The target was an intradiol ring-cleavage dioxygenases domain-containing protein from Bacteroidota.

Target sequence: MKPLLLLALSITILFTSSCAQNKPGNDIRVGDRCEDCEAIYESPVPFEQLPNMVWLSDWEQKGRKLAVNGTVFRPDGSRAANVVIYIYHTDSTGVYPTKGDEKGIAKKHGYLRGWMKTNELGEYKFFTLRPGSYPEGNNPAHIHAIIKEPGKTEYWIDDYLFDDDPLLGEKERKKLQNRGGNGILAIKDVGNMIKAERNIYLGKNIPNYSN

Starting minibinder sequence: MREKAEKIFENLSDEEYEDLFDMFIGSKYPKNGIITDEKREKLKEEQKKDEDKKLIKFIMELLKEA

The two are predicted to dock like this:
């Protein structure tokens, strides 16, 4: 057996393992309809390799820097490790930007998206630029979030919203379902950076959720 | 490092400093945003051994008004 053949086979196996995440076939079904939420499986690495921290593309560009951290809690109040969080959002003009070669759901969500997995203390953190509101309509600026727990199907939670957003009035706040808890960020300015915190409460206000 | 920069660092919470350090780390690595926990901790250890001049300069740029 030639060394080159073994090396080529090993490389092929490694690329396949590191390129995508498969959707598990035996997950317990939780949540309701989750449009395009299978994008969470478009992770650039298997979930086991995800760190608890992510920098989205373009975060170094001009704009309001955003640092969000938080802790994920199980229904019993314990900290939840190994929870995958997928986020996506618009650029500062309110558009989901693409480069033209996107595959799968990246055609809709754009390249301002990322994955992180909570650490042993249930902690996560992400860095990006503050999204803009859609050019049409009155929807507040937001960051979408999808959750994948070990052994359960993916589900969406309330968007991250900005407490200082003029489009986020009392009427809009009352409509929120608080899926996974309150998604409204209290904004703290640290120079050019917006610092905010959001804890996530697994299963809170999620239909058909089971422990 | 200017006197103004020293005052800014004096007033940072540990968590704010950690966030600024993590932004500095992200500026050094590929745009896919994946840096392992092991590598991040190693960089923290190396930064403690180094002069803080490069980190302070980076943080000063981030703390300026846009």
């Amino acid at each position: 057996m030639k060394p080159l053949l073994l090396l080529a086979l090993s490389i092929t196996i490694l690329f396949t393992s590191s390129c995508a995440q498969n959707k598990p076939g035996n997950d317990i079904r939780v949540g309701d309809r989750c449009e395009d939420c299978e994008a969470i499986y478009e992770s650039p690495v298997p979930f086991e390799q995800l760190p608890n921290m992510v920098w989205l593309s373009d975060w170094e560009q001009k704009g309001r820097k955003l640092a969000v951290n938080g802790t994920v809690f199980r229904p019993d109040g314990s900290r939840a490790a190994n929870v995958v969080i997928y986020i996506y959002h618009t650029d500062s003009t309110g558009v989901y930007p693409t480069k033209g070669d996107e595959k799968g759901i990246a055609k809709k969500h754009g390249y301002l998206r990322g994955w992180m997995k909570t650490n042993e203390l249930g902690e996560y953190k992400f860095f990006t630029l503050r999204p803009g509101s859609y050019p049409e309509g009155n929807n507040p600026a937001h960051i979408h979030a999808i959750i994948k727990e070990p052994g359960k199907t993916e589900y969406w939670i309330d968007d991250y919203l900005f407490d200082d957003d003029p489009l986020l009035g009392e009427k809009e706040r009352k409509k929120l379902q608080n899926r996974g808890g309150n998604g409204i960020l209290a904004i703290k300015d640290v120079g050019n950076m917006i610092k905010a915190e959001r804890n996530i409460y697994l299963g809170k206000n999620i239909p058909n959720y089971s422990n | 490092m200017r006197e103004k920069a020293e005052k800014i660092f004096e007033n940072l919470s540990d968590e704010e400093y950690e966030d600024l350090f993590d932004m500095f780390i992200g500026s050094k690595y590929p745009k896919n945003g994946i840096i392992t926990d092991e590598k991040r901790e190693k960089l923290k250890e190396e930064q403690k051994k180094d002069e803080d001049k490069k980190l302070i300069k980076f943080i000063m740029e981030l703390l300026k008004e846009a």

All structures and binding changes described here came from computational prediction, not from measurement.

## Mutant 1: E16->Y

Put simply, E16->Y was predicted to make the binder stick less tightly, so the starting design remained the reference, the best design so far. In the binder's helix 2, E16 had formed a salt bridge with target K188 and lain against target V190 and K195. The mutant could not be placed reliably, but losing a negative charge beside these lysines was a plausible cause.

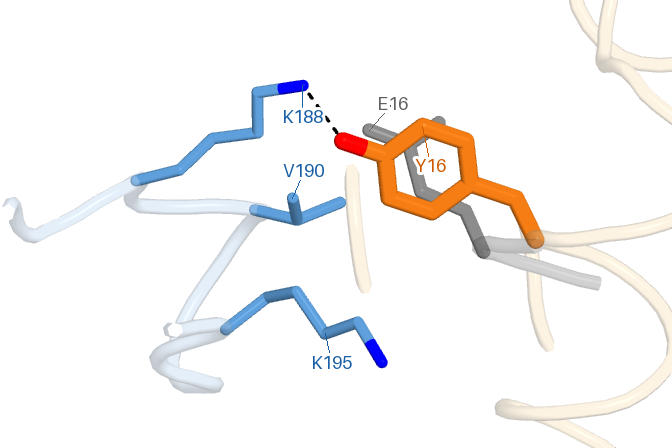
Binder edit E16->Y, with the old side chain gray, the new one orange, and target K188, V190 and K195 blue. Each close-up shows one of several predicted models, with close polar atoms joined by dashes; the text follows the consensus of the predictions, so the two can differ.

## Mutant 2: M23->Y

Against the reference, M23->Y likely tied on binding and was not kept. Like methionine, tyrosine at this helix 2 position nestled among target W59, K65, F127 and M193. It added hydrogen bonds to target S57 and the T128 backbone, but among other changes, binder D22 lost its contacts with target M53 and K125. The gains and losses may have cancelled.

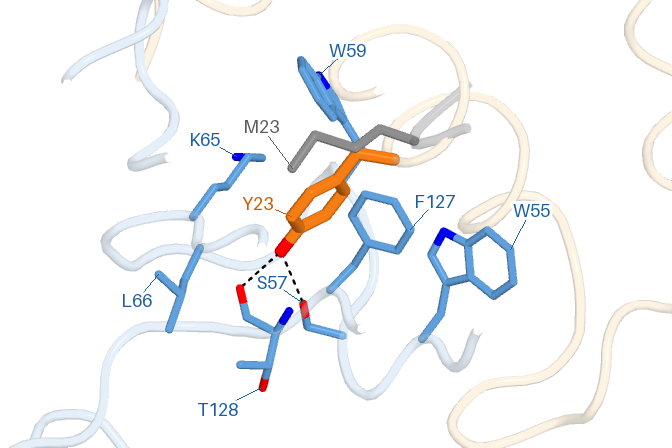
Binder edit M23->Y among target S57, W59, K65, F127 and T128.

## Mutant 3: E16->P

Once E16->P was introduced, the predicted interaction weakened, and the edit was dropped. No dependable bound structure emerged. Proline can disrupt a helix, but tyrosine had also lost here, so the simplest shared explanation was removal of the acid that paired with target K188.

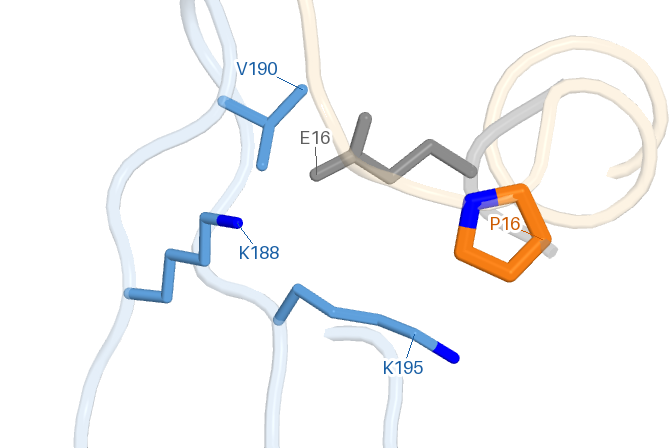
Binder edit E16->P beside target K188, V190 and K195.

## Mutant 4: L62->I

With L62->I, predicted binding improved greatly, and this mutant became the reference. In helix 4, leucine had touched target K65 and made a backbone-to-backbone hydrogen bond with target N192. Isoleucine, which branches closer to the backbone, kept that bond and lost the K65 contact. These contacts did not explain so large a gain.

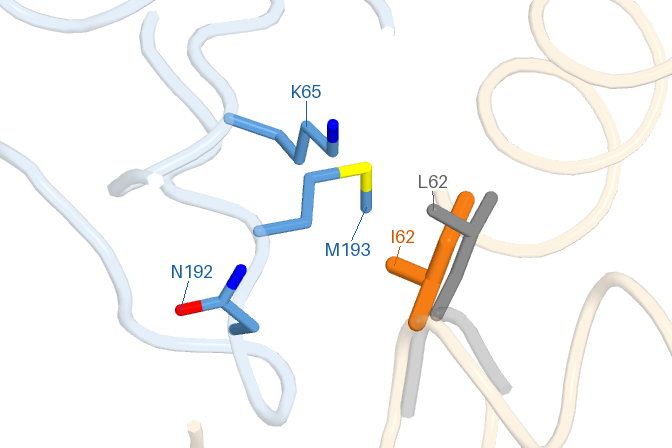
Binder edit L62->I near target K65, N192 and M193.

## Mutant 5: D22->L, M23->K, N32->Q, I62->E

Together, D22->L, M23->K, N32->Q and I62->E were predicted to loosen binding greatly, and were discarded. Binder D22 had paired with target K125, binder M23 had sat against target W59, F127 and M193, and binder I62 had bonded to the target's N192 backbone. The binder's loop residue N32 had no lasting partner. Removing a salt bridge and putting charge into a greasy patch could both hurt, but the complex was uncertain and no edit could be singled out.

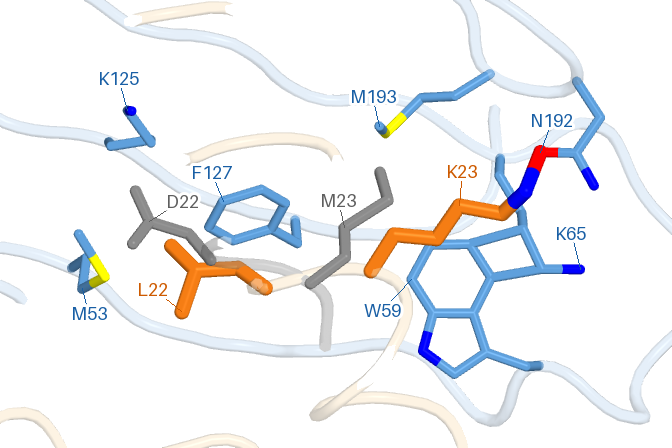
Binder edits D22->L and M23->K with target M53, W59, K125, F127 and M193.

## Mutant 6: I8->E, D19->W, M23->W, S27->N

The combination of I8->E, D19->W, M23->W and S27->N likely lost heavily on binding, and the reference stood. In helix 1, binder I8 had grazed target V190 and G191. In helix 2, binder D19 had bridged target K125 and K195, while binder M23 and S27 had met target W59. The tryptophans may have crowded this face while removing a useful charge, though no trustworthy arrangement was available to show it.

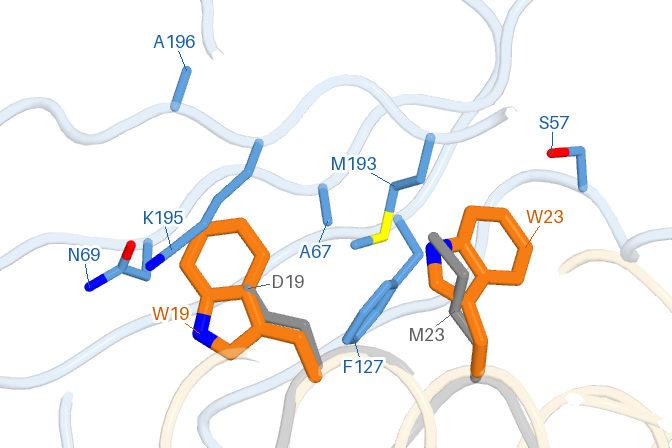
Binder edits M23->W and D19->W with target S57, A67, F127, M193 and K195.

## Mutant 7: L20->F, S27->Y, P30->A, K53->E

Once L20->F, S27->Y, P30->A and K53->E were introduced, the modelled interaction strengthened, and all four entered the reference. Along helix 2, binder F20 kept leucine's contact with target M193 and also reached target V190. Binder Y27 extended from target W59 to D58 and S57, hydrogen bonding to the latter, and binder A30 newly met target W55. Position 53, in the binder's helix 4, had no steady contact before or after. Broader coverage by the rings may have helped, but no edit was tested alone.

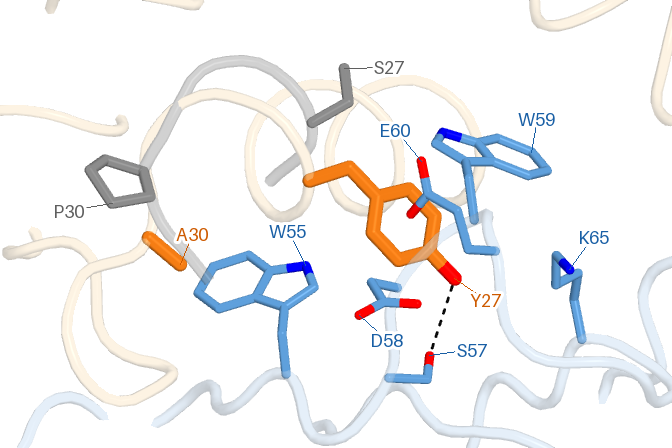
Binder edits S27->Y and P30->A beside target W55, S57, D58 and W59.

## Mutant 8: D19->S, G26->N, F58->I, K64->R

With D19->S, G26->N, F58->I and K64->R, predicted binding suffered badly, and none was kept. Serine could not replace the salt bridges from binder D19 to target K125 and K195. Asparagine added bulk where binder G26 had skimmed target W55, and isoleucine replaced a ring that had rested on target W59. Binder K64 had lacked a regular partner. The mutant's placement was unresolved, so the cause stayed open.

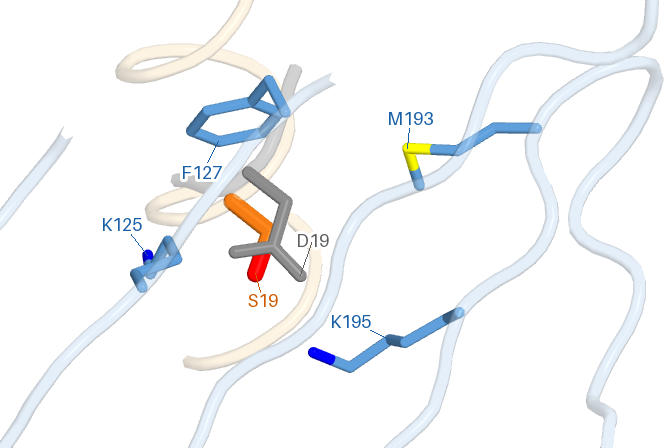
Binder edit D19->S, overlaid on the reference pose, with target K125, F127, M193 and K195.

## Mutant 9: E16->D

Put simply, E16->D was predicted to leave the binder sticking about as before, so glutamate stayed. The shorter acid kept the contacts with target K188 and V190 and gained a salt bridge to target K195, while binder E15 lost its own to that lysine. Set beside the tyrosine and proline results, this suggested that charge mattered more here than length.

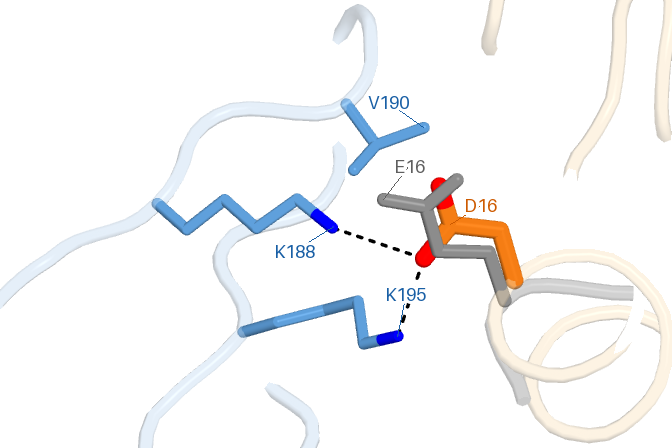
Binder edit E16->D beside target K188, V190 and K195.

## Mutant 10: G26->S

Against the reference, G26->S likely lost on binding by a wide margin and was rejected. Glycine in helix 2 had just brushed target W55, and serine only grazed target M53, W55 and F127. Yet the binder shifted: its D22 lost a backbone hydrogen bond to target W55, its M23 left target K65, and its Y27 left target D58. Having no side chain probably let glycine seat the helix closely.

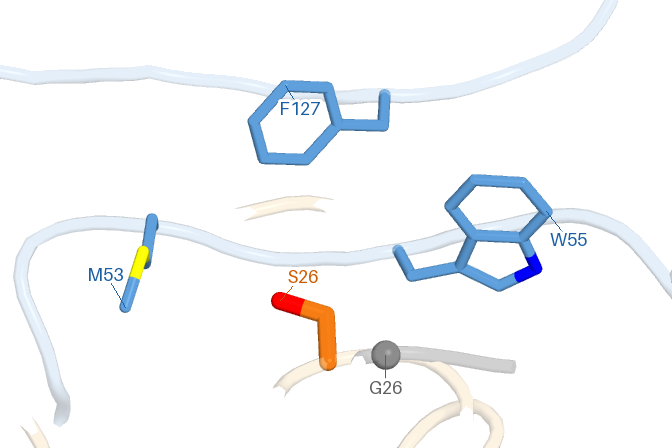
Binder edit G26->S facing target M53, W55 and F127.

## Mutant 11: F20->Y

Once F20->Y was introduced, the computed interaction persisted at about the same strength, and phenylalanine stayed. The ring still lay on target V190 and M193, and tyrosine added a hydrogen bond to the V190 backbone. However, binder I62 and L63 lost their respective contacts with target M193 and V190, perhaps offsetting that bond.

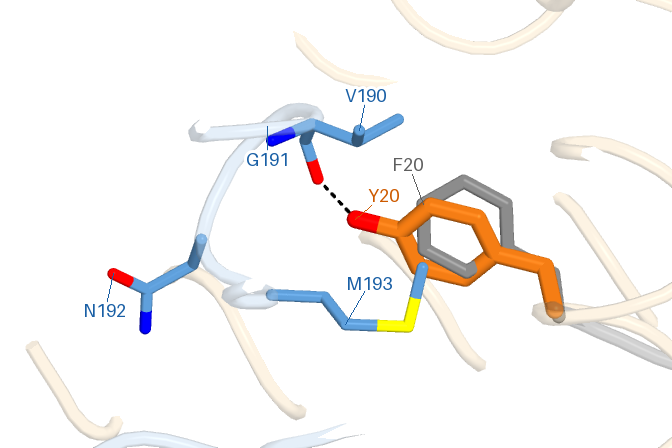
Binder edit F20->Y beside target V190, G191, N192 and M193.

## Mutant 12: E15->Q, D22->E, G33->Y, R40->V

With E15->Q, D22->E, G33->Y and R40->V, expected binding fell sharply, leaving the reference unchanged. The edits neutralized a partner of target K195, lengthened the acid paired with target K125, replaced a loop glycine bonded to the target's W55 backbone, and shortened a helix 3 side chain that had reached target M53. Any of these might have mattered, and no credible bound geometry emerged to distinguish them.

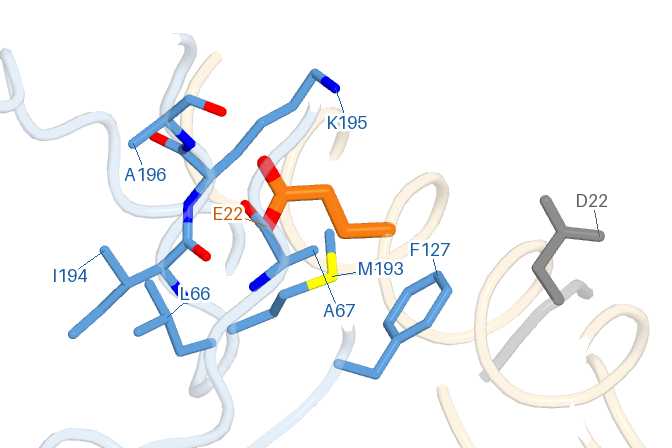
Binder edit D22->E, overlaid on the reference pose, with target A67, F127, M193 and K195.

## Mutant 13: F58->L

F58->L was predicted to make the binder hold less tightly and was not kept. Both side chains touched target W59 from helix 4, but with leucine, binder I62 lost its packing against target N192 and M193, and binder L63 came away from target V190. The larger ring may have helped position the end of this helix.

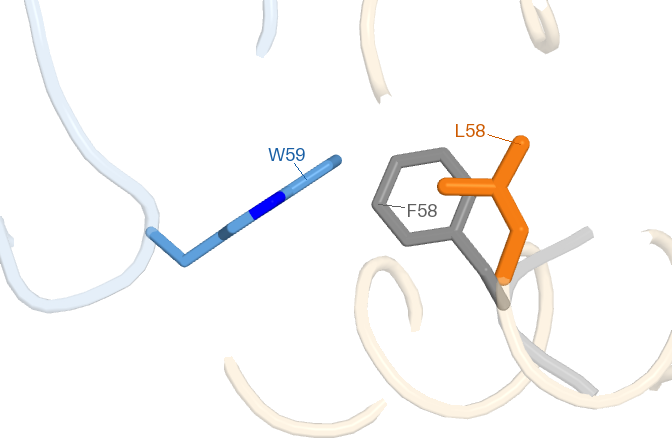
Binder edit F58->L next to target W59.

## Mutant 14: F20->Y, G26->L, I34->V, L63->W

Against the reference, F20->Y, G26->L, I34->V and L63->W likely lost heavily on binding and were set aside. Binder L26 pressed against target M53, V54, W55 and F127, and the binder moved. Its Y20 no longer reached target V190, its loop residue V34 lost isoleucine's packing against target V45 and P51, and its W63 traded target V190 for N192 and M193. Binder D22, M23 and Y27 lost the same contacts as with G26->S, making bulk at position 26 a suspect, though an unproven one.

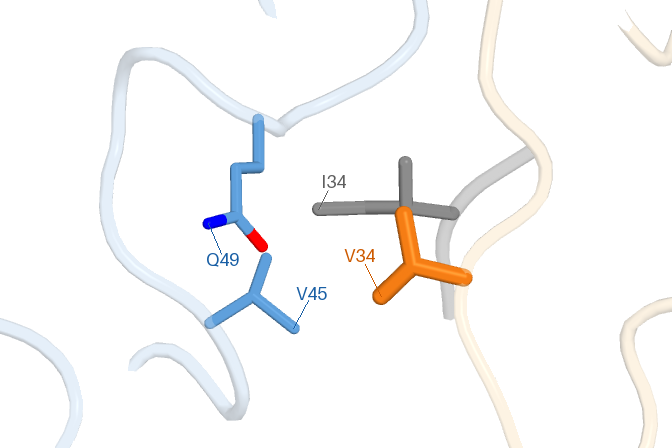
Binder edit I34->V, with the old binder overlaid on the new pose, near target V45 and Q49.

## Mutant 15: F24->W

Once F24->W was introduced, the predicted interaction strengthened, and this mutant became the reference. Neither ring at this helix 2 position consistently touched the target. Elsewhere, binder I8 gained contact with target G191, and binder D37 with target P51 and N52, while backbone bonds from binder G33 and I62 were lost. The effect may have been indirect, as the contacts offered no clear explanation.

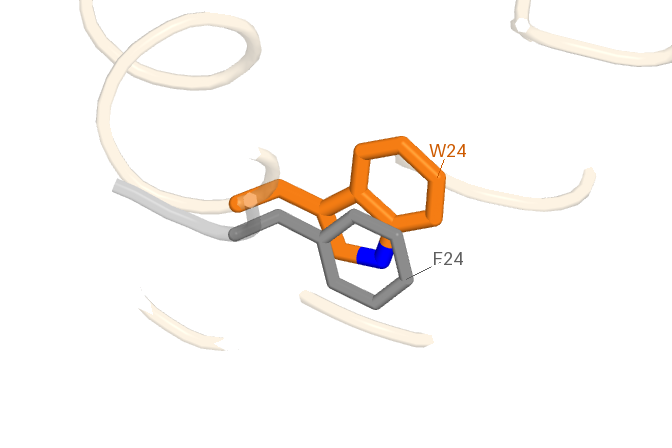
Binder edit F24->W, with no target residue near enough to be drawn.

## Mutant 16: D19->E, D22->L, G26->Y, D37->P

With D19->E, D22->L, G26->Y and D37->P, computed binding suffered greatly, and the reference held. The edits altered both helix 2 acids paired with target K125, put a large ring where even serine had been costly, and placed proline in helix 3, where binder D37 had met target P51 and N52. Each was a plausible liability, but the mutant could not be positioned with any certainty.

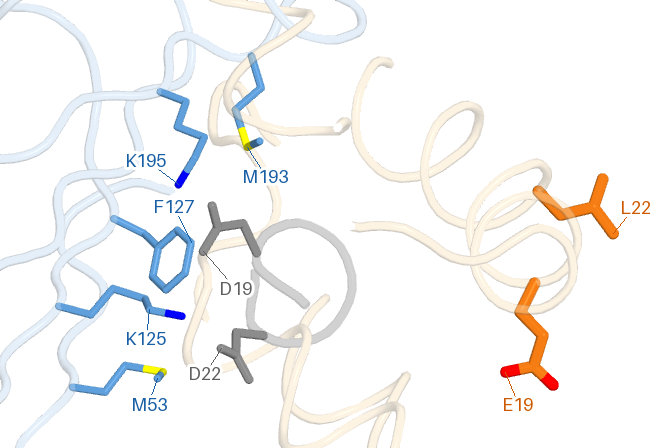
Binder edits D22->L and D19->E, overlaid on the reference pose, with target M53, K125, F127 and K195.

## Mutant 17: Y27->L

Put simply, Y27->L was predicted to leave the binder's grip much as it was, and tyrosine stayed. In this reference, binder Y27 leaned only on target W59. Leucine kept that contact and also reached target E60, suggesting that an aromatic ring was not essential here.

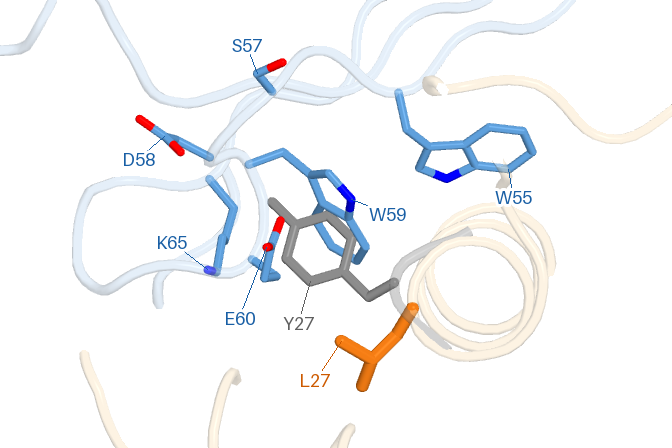
Binder edit Y27->L near target S57, D58, W59 and E60.

## Mutant 18: E61->K

Against the reference, E61->K likely tied on binding and was not adopted. Glutamate in helix 4 had no stable target contact, whereas lysine lay against target W59. Binder G33 regained its backbone bond to target W55, but binder D37 let go of target P51 and N52, so the changes may have balanced.

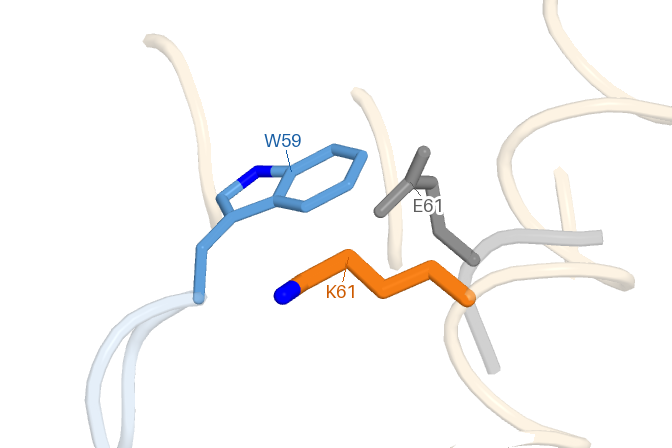
Binder edit E61->K next to target W59.

## What the predictions favored

The best design was mutant 15, which carried L20->F, F24->W, S27->Y, P30->A, K53->E and L62->I. It was predicted to bind far better than the start, with a confidently modelled interface.

Final sequence: MREKAEKIFENLSDEEYEDFFDMWIGYKYAKNGIITDEKREKLKEEQKKDEDEKLIKFIMEILKEA

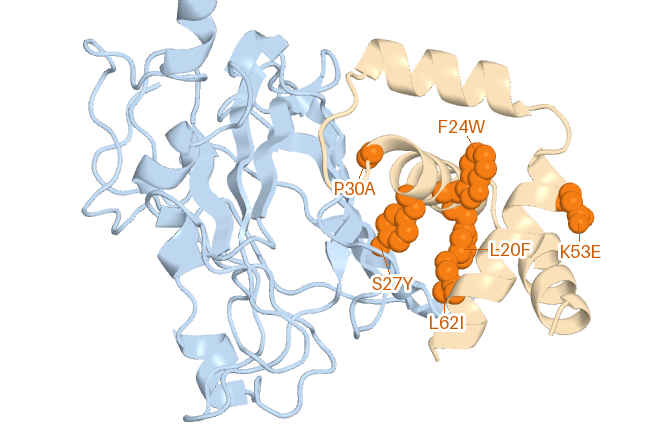
The whole final complex, with the target pale blue, the binder pale orange, and side chains that differ from the start as orange spheres.

The binder's helix 2 carried most of the interface. The predictions favored acids at binder positions 16, 19 and 22, facing target K188, K195 and K125. Either acid served at 16, while the evidence for 19 and 22 came only from contacts and combined edits. Large, uncharged side chains suited the neighboring binder positions: phenylalanine or tyrosine at 20 against target V190 and M193, methionine or tyrosine at 23 against target W59 and F127, and tyrosine or leucine at 27 against target W59.

In the binder's helix 4, the predictions favored phenylalanine at 58, on target W59, and isoleucine at 62, beside target N192. Tryptophan at binder position 24 helped without steady contact.

Above all, the predictions argued against replacing binder G26, where even serine displaced the binder. They also discouraged removing the acids that faced the target's lysines or shrinking binder F58 to leucine.